# Changes to a minibinder against a Mesorhizobium PemK/MazF toxin

The target was a type II toxin-antitoxin system PemK/MazF family toxin from an unclassified Mesorhizobium.

Target sequence: MPEPGDIVWCKFPYTRGKPGPVARPTLVRANAVYENPETGTLYGSVEVSYGTGEFTEEQEKIDLVIKNWDAVKRCGLHKPTRFSLDPANRKNLIWCEEFFVPSDYLRDAQVHIGRLGEAETAQMRERLIRRGLLAAES

Starting binder sequence: GVEEKIQKILKKHQKKFSKYDAKNAKDFPKSVTIAVQFYADIKALMDSIPKKYRKDVKKSAEKLLDKNGLEDFNMP

In silico complex, binder last:
């Protein structure tokens, strides 16, 4: 079960309930778990923010951007990546093989890519606060 | 029947969802947790009914999620 700050391969949906065409890096923002008390069956969901290698100048100011090569490698990414912090691009998906699959092009890759470091987490928090999406700590 | 079963699940979870506002940041994690429980109940129902009813069950389940601010949450 991935945890907040983890980076995972996900067929991020364009349409509700339909996996996207390709697995892409996504940033885990939250998770939820339920165990059925009668069967012991575990169900989970993961909240993910969409990642892309495409940047605009405006996006670099408001989203989580990982483009310093040391940071890219430290996070487990293979290239500079931007994670959208727009709430419209954040999805809650059932943790299942329909959405969370390794990259087709990296046959030995696992679903887990890596995780944010402290610097990247701080950048994300600052940008969320600046946009009014996270309360400044009192 | 199937209709009775789906209405029971919908009522149960609507009652749970109504305790929280998914637009409120403090409530949202609770709403998501309820959605996972709802997914589990819907999946169990779908596994127990003829295939011809599954589209309608899914549509009804998605409608409840939309009503409660969980538009992106998938159903089986």
């Amino acid at each position: 079960m991935p945890e907040p700050g983890d980076i995972v391969w996900c067929k991020f949906p364009y349409t509700r309930g339909k996996p996207g065409p390709v697995a892409r890096p996504t940033l885990v923002r939250a998770n939820a778990v339920y165990e059925n008390p009668e069967t012991g069956t575990l169900y989970g969901s993961v909240e993910v923010s969409y990642g892309t290698g495409e940047f605009t100048e405006e996006q670099e100011k408001i989203d989580l951007v990982i483009k310093n090569w040391d940071a890219v490698k430290r996070c487990g990414l293979h290239k500079p990546t931007r994670f959208s912090l727009d709430p419209a691009n954040r999805k809650n998906l059932i943790w299942c093989e329909e959405f969370f699959v390794p990259s087709d092009y990296l046959r030995d890759a696992q679903v887990h890519i890596g995780r944010l470091g402290e610097a990247e987490t701080a950048q994300m928090r600052e940008r969320l606060i600046r946009r009014g999406l996270l309360a400044a700590e009192s | 029947g199937v209709e009775e079963k789906i209405q029971k699940i919908l009522k149960k979870h609507q009652k749970k969802f109504s305790k929280y506002d998914a637009k409120n940041a403090k409530d949202f994690p609770k709403s998501v947790t309820i959605a996972v429980q709802f997914y589990a109940d819907i999946k169990a129902l779908m596994d127990s009914i003829p295939k011809k009813y599954r589209k309608d069950v899914k549509k009804s389940a998605e409608k409840l999620l939309d009503k409660n601010g969980l538009e992106d949450f998938n159903m089986p």

Every structure and every verdict on binding here was computed, not measured.

(1) The first mutant combined V36→Q and D72→S. The binder's V36, on helix 2, had rested against the target's Y34 and Y43, and its loop residue D72 against the target's K91. The mutant ranked far lower than the starting design, which remained the incumbent. It could not be placed reliably on the target. A polar amide may have suited the aromatic patch poorly, but the effects of the two changes could not be separated.

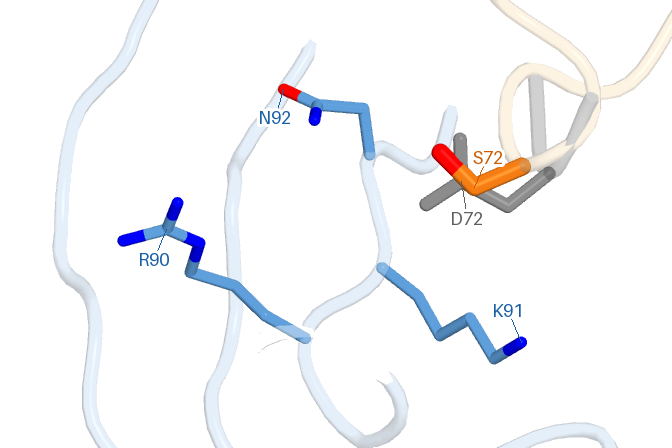
D72→S laid onto the earlier design's pose, with the old side chain gray, the new one orange and the target's R90, K91 and N92 blue. Throughout, dashed lines are the polar contacts of just the one model drawn; only those that persist from model to model count as bonds in the text.

(2) Y39→V shrank a helix 2 residue that had lain against the target's Y43 and I94. This mutant ranked far higher and became the incumbent. V39 kept only the contact with I94. Elsewhere, the binder's D72 paired its backbone with the target's N92, its K58 hydrogen-bonded to the target's G17 backbone, and its V36 reached the target's G44, while its V32 and N74 gave up some contacts. The gain may have reflected this resettling more than any merit of valine itself.

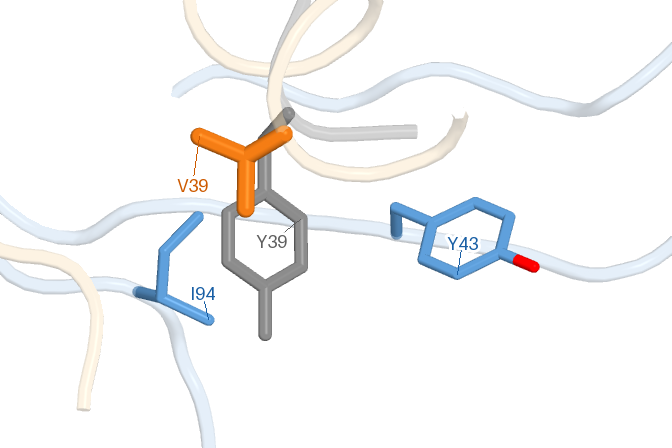
Y39→V beside the target's Y43 and I94.

(3) N74→E altered the binder's C-terminal loop. The asparagine had hydrogen-bonded to the target's G17 backbone and nestled among G17, L93 and F99, while its main chain paired with N92 and I94. The result ranked far lower than the incumbent. Glutamate formed salt bridges with the target's R16 and K91 but lost F99 and the pairing with I94, and the binder's V36 left the target's Y43 and G44. The new charge pairs apparently could not make up for a disturbed fit.

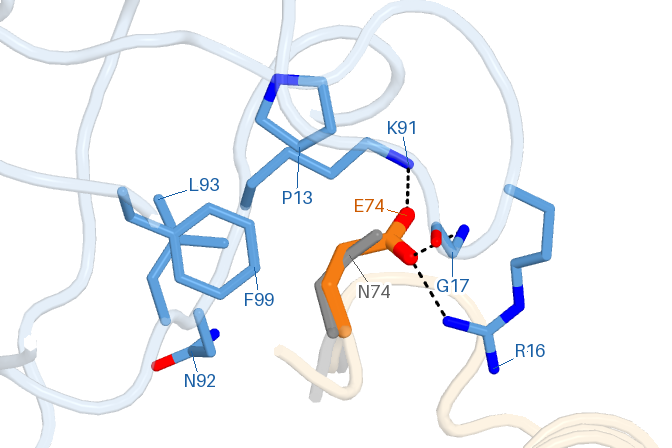
N74→E among the target's P13, R16, G17, K91, N92, L93 and F99.

(4) A40→V and N74→F came together. The binder's A40, on helix 2, had touched the target's Y34 and Y43, and its N74 had linked the target's G17 to the strand carrying N92 and I94. The pair ranked far lower and was dropped. V40 kept Y43 but not Y34. F74 leaned on the target's P13, R16, K91 and L93, without the hydrogen bonds to G17 and I94. Extra bulk at either site could have been responsible.

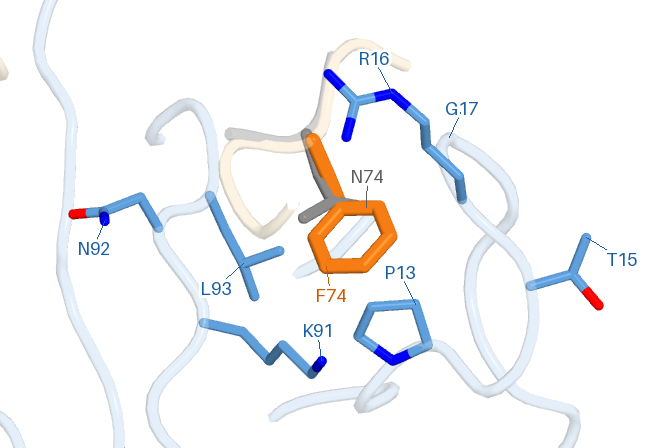
N74→F with nearby target residues, including P13, R16, K91 and L93.

(5) V32→M lengthened a helix 2 side chain that had only grazed the target's A32, S45 and N92. The incumbent stayed, as the mutant ranked far lower. Methionine made just a glancing contact with N92, and so small a difference in contacts did not explain so large a fall.

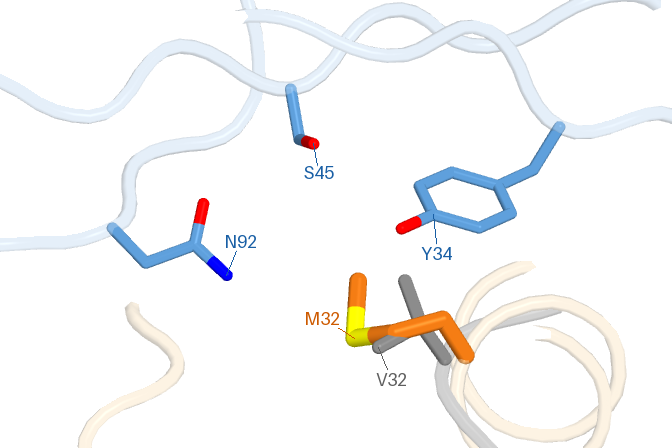
V32→M near the target's Y34, S45 and N92, with the old binder laid onto the new pose.

(6) N74→Q added a methylene to the loop residue seated against the target's G17, L93 and F99. It ranked far lower and was not kept. Glutamine preserved the hydrogen bonds to the target's G17, N92 and I94, but its packing moved from G17 to R16. The binder's E71 lost its backbone hydrogen bond to that arginine, and its P76 came away from the target's I94. The longer side chain probably displaced the surrounding loop, even with the amide conserved.

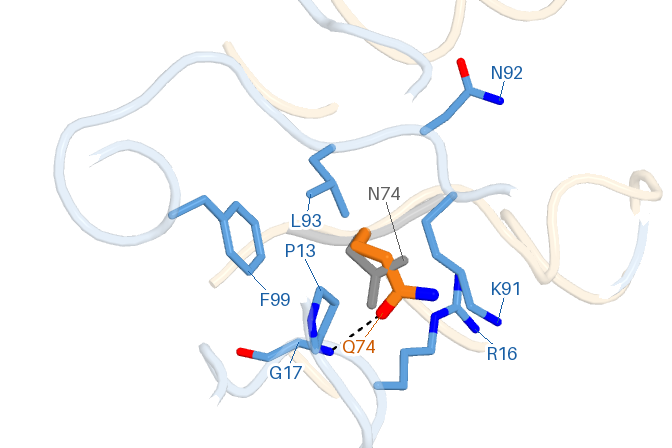
N74→Q amid target residues including R16, G17, L93 and F99.

(7) N74→V put a branched hydrocarbon in place of the amide that had bonded to the target's G17 backbone. This mutant ranked far lower than the incumbent, and no dependable model of its complex emerged. Valine is close to asparagine in size, but its side chain cannot form hydrogen bonds, which may have mattered here.

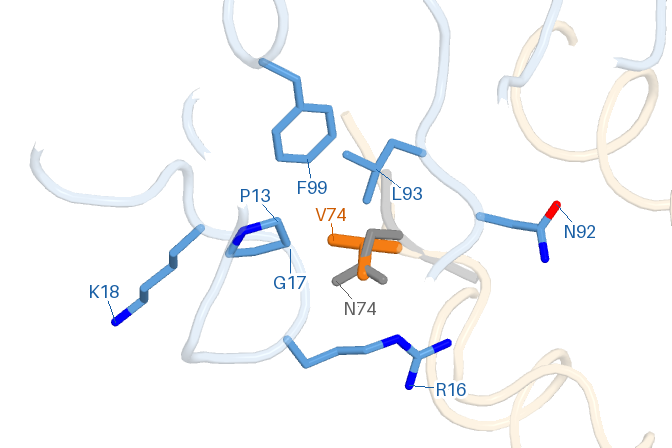
N74→V laid onto the earlier design's pose, near target residues including G17, N92, L93 and F99.

(8) F28→R replaced a helix 2 ring that had merely brushed the target's E47 and N92. The mutant ranked higher, and the new incumbent carried both R28 and V39. The arginine formed a salt bridge with E47. The binder's N74 added a contact with the target's P13 and a hydrogen bond to its N92 backbone. Pairing opposite charges was the likely benefit, and the arginine may also have eased repulsion from the binder's D72, which now lay near the target's E47.

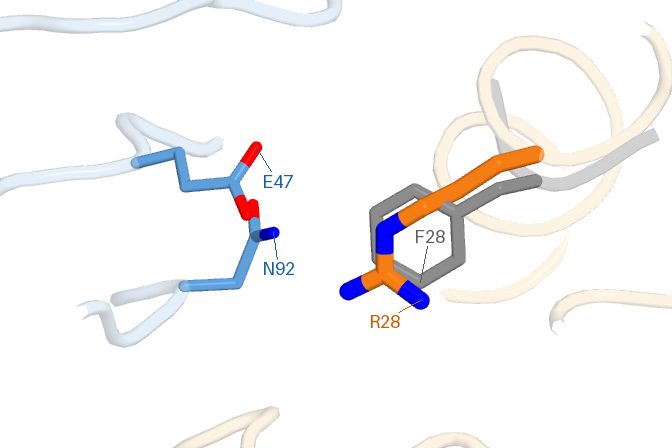
F28→R beside the target's E47 and N92.

(9) N74→V was tried on this incumbent, where the asparagine touched the target's P13, G17, L93 and F99 and bonded to the backbones of G17 and N92. It ranked far lower, so asparagine stayed. Valine retained much of the packing but lost the side-chain hydrogen bonds and the main-chain pairing with the target's I94. The binder's V36 also slipped off the target's Y43 and G44. Taken together, the substitutions at 74 suggested that the site needed both the short reach and the polarity of asparagine.

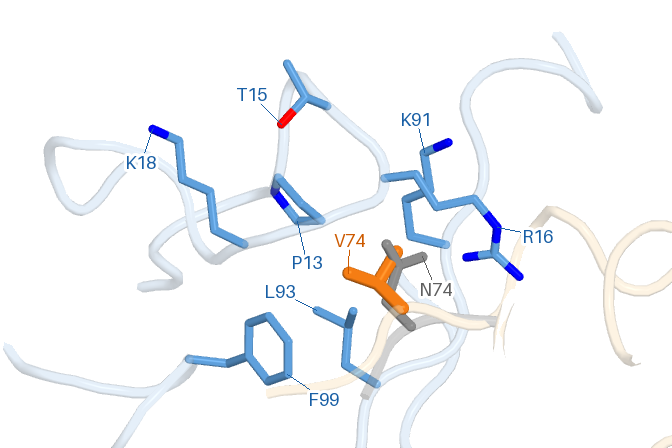
N74→V with target residues including P13, R16, L93 and F99.

(10) V36→S was paired with P76→W. The valine had sat against the target's Y34, Y43, G44 and S45, and the terminal proline against its I94, C96, E98 and F99. Ranking far lower, the mutant left the incumbent in place. Its position on the target was uncertain. Serine offered less nonpolar surface and tryptophan demanded much more room, so either could have spoiled the fit.

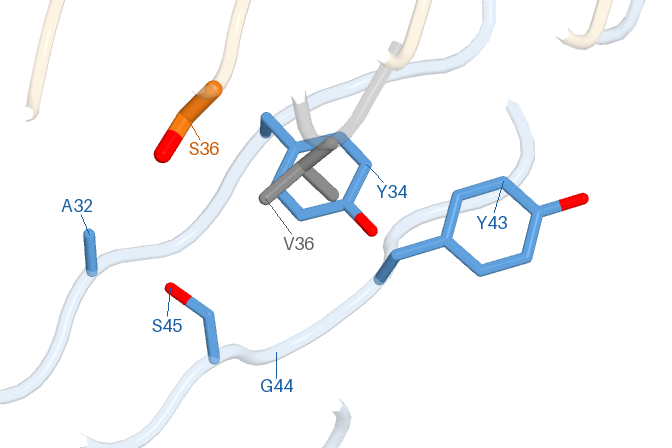
V36→S near the target's A32, Y34, Y43, G44 and S45.

(11) V32→E introduced a charge where valine had lightly touched the target's A32, S45 and N92. The mutant ranked far lower and was set aside. Glutamate found no lasting partner, and the binder's V36 moved from the target's Y34, Y43 and G44 to its A32. Position 32 seemed to influence how helix 2 sat, despite making little contact itself.

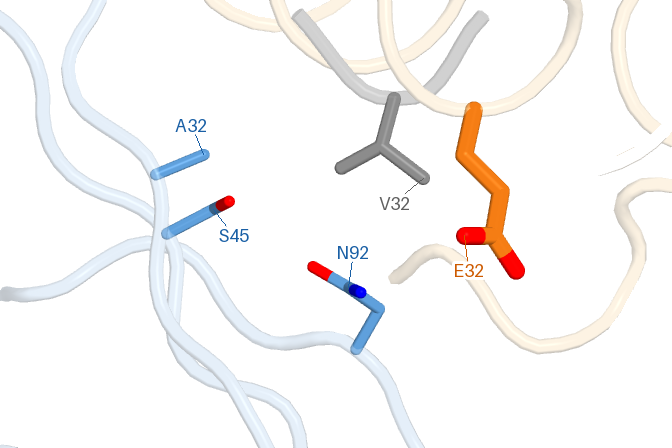
V32→E beside the target's A32, S45 and N92.

(12) M46→K changed a helix 2 residue that had made no persistent contact with the target. The ranking was essentially unchanged, and the incumbent kept methionine. Lysine did not engage the target either, which probably explained the indifference.

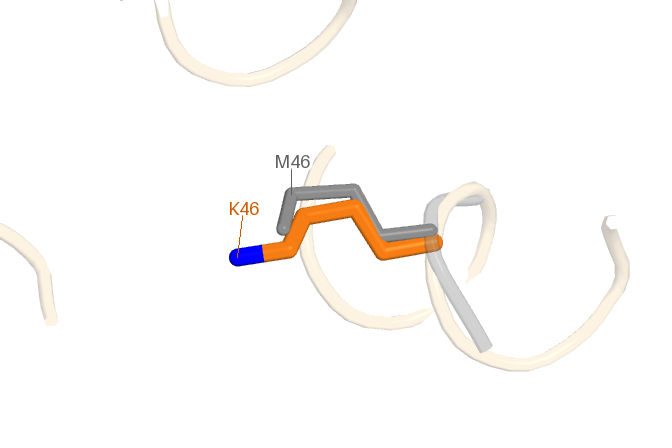
M46→K, with no target residue close enough to draw.

(13) I6→L exchanged one isomer for another on helix 1, at a position with no regular target partner. The mutant ranked about level with the incumbent and was not adopted. Leucine also stayed out of the interface, and presumably served the binder's fold much as isoleucine had.

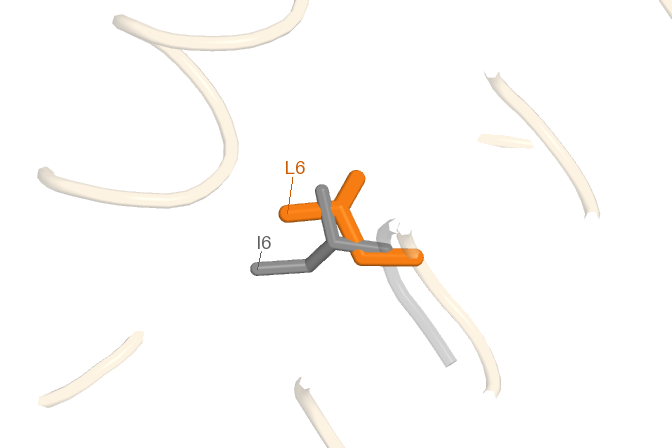
I6→L, with no target residue within drawing range.

(14) V32→N and A40→L both fell on helix 2, where the valine had skimmed the target's A32, S45 and N92 and the alanine had met its Y34 and Y43. The combination ranked lower and was discarded. The binder's N32 hydrogen-bonded to the target's N92, and its L40 still touched both tyrosines, but its N74 lost the target's P13. Polarity at 32 or bulk at 40 may have cost more than the new bond returned.

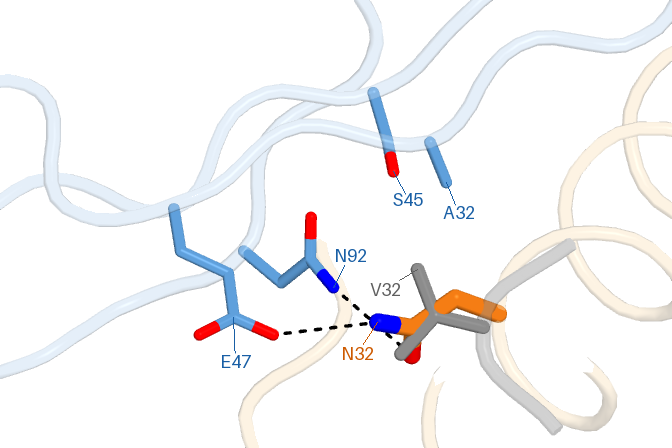
V32→N near the target's A32, S45, E47 and N92.

(15) K30→E reversed a charge on helix 2, at a residue without a stable hold on the target. The ranking hardly moved, and the incumbent stood. Glutamate likewise found no partner. The binder's K58 lost its hydrogen bond to the target's G17 backbone, which suggested that this bond contributed little.

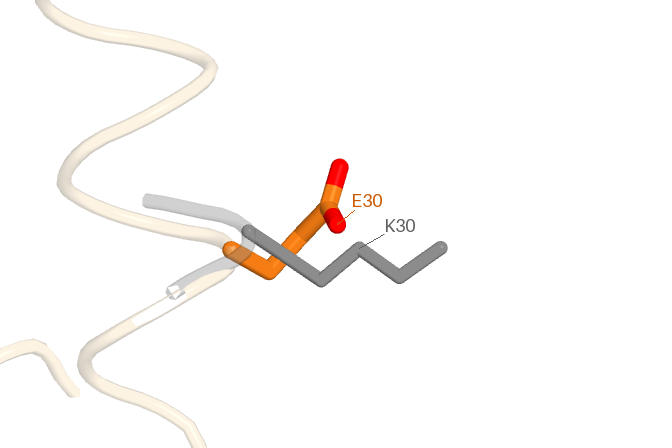
K30→E, with no target residue near enough to show.

(16) A40→I was combined with M75→E. The alanine had fitted against the target's Y34 and Y43, while the loop methionine had only marginal contact with its G17, I94 and F99. This mutant ranked far lower, and neither change was retained. No trustworthy bound arrangement was predicted. Crowding at the tyrosines and a charge beside nonpolar residues were both plausible causes.

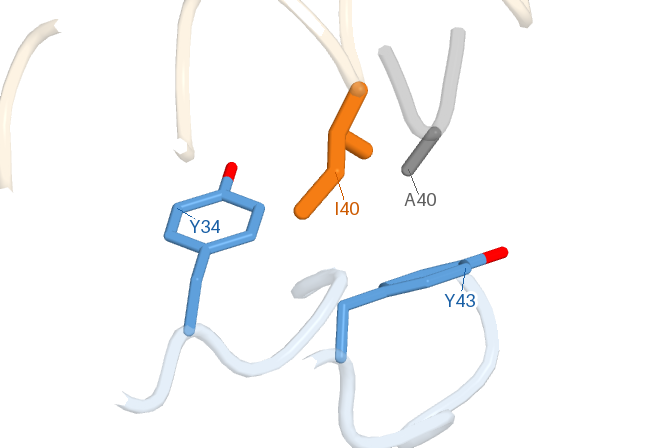
A40→I beside the target's Y34 and Y43.

(17) E71→D shortened a loop residue whose backbone had hydrogen-bonded to the target's R16. The mutant ranked roughly even with the incumbent, which was retained. Aspartate scarcely reached R16, and the side chain of the binder's N74 lost its bond to the target's N92 backbone. Neither interaction appeared essential.

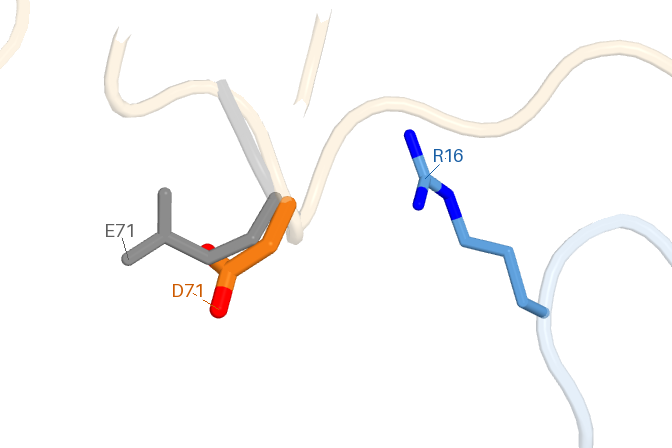
E71→D next to the target's R16.

(18) L10→I came with V39→Y, a return to the starting residue. L10, on helix 1, had made no sustained contact, while V39 had touched the target's I94. The mutant ranked higher and became the incumbent. I10 stayed out of the interface, and Y39 lay against the target's Y43 as well as I94. The binder's V36 lost the target's S45, and its N74 lost the target's P13. Aromatic packing may have helped, yet removing this same tyrosine had brought a large gain in mutant 2. Its value perhaps depended on R28 or I10, or I10 supplied the gain itself, and no mutant distinguished these possibilities.

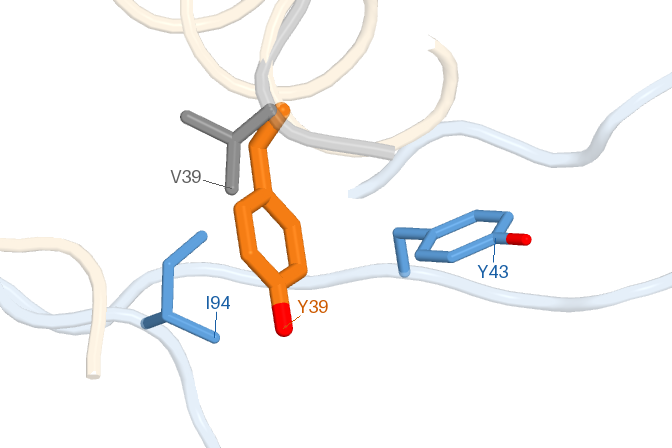
V39→Y beside the target's Y43 and I94.

Mutant 18 was the best design overall. It differed from the start only by L10→I and F28→R, yet ranked far higher, and its interface was predicted with confidence.

Final binder sequence: GVEEKIQKIIKKHQKKFSKYDAKNAKDRPKSVTIAVQFYADIKALMDSIPKKYRKDVKKSAEKLLDKNGLEDFNMP

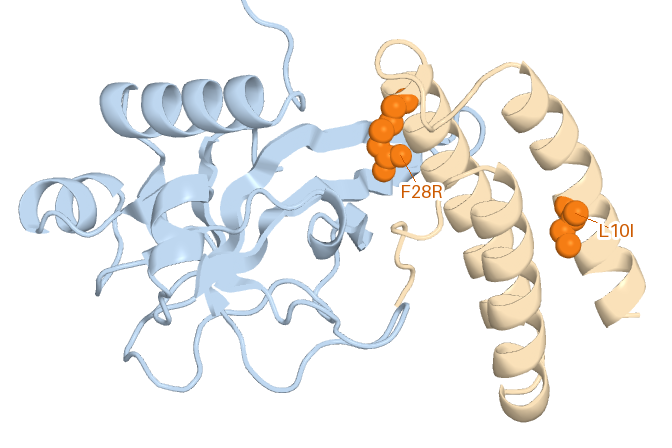
The whole final complex, with the target pale blue, the binder pale orange and the side chains that differ from the start as orange spheres.

The predictions favored a binder that held this target with helix 2 and the C-terminal loop. On the helix, the binder's V36, Q37 and A40 covered the patch formed by the target's Y34 and Y43. Small nonpolar residues seemed best at 36 and 40, although every replacement there came with a second change. Position 39 met the target's I94 with either valine or tyrosine, and neither was consistently preferred. At 28, arginine facing the target's E47 outranked phenylalanine.

In the loop, the predictions most clearly favored asparagine at 74, whose short amide reached the target's G17 backbone while its main chain paired with N92 and I94. The binder's F73 and P76 supplied nonpolar packing around the target's I94. The target's R16 was held by the binder's acidic D66, by packing from E62 and by the backbones of L70, E71 and F73. The roles of E62, D66, L70, F73 and P76 rested on the modelled contacts, since none was changed alone.

The changes to avoid were longer, bulkier, acidic or purely nonpolar residues at 74, methionine or glutamate in place of valine at 32 and, less certainly, polar residues at 36 or larger ones at 40. The substitutions tried at 6, 30, 46 and 71 made little difference. New salt bridges did not improve predicted binding when they came with a loss of the loop's backbone pairing or the helix's packing against the target's tyrosines.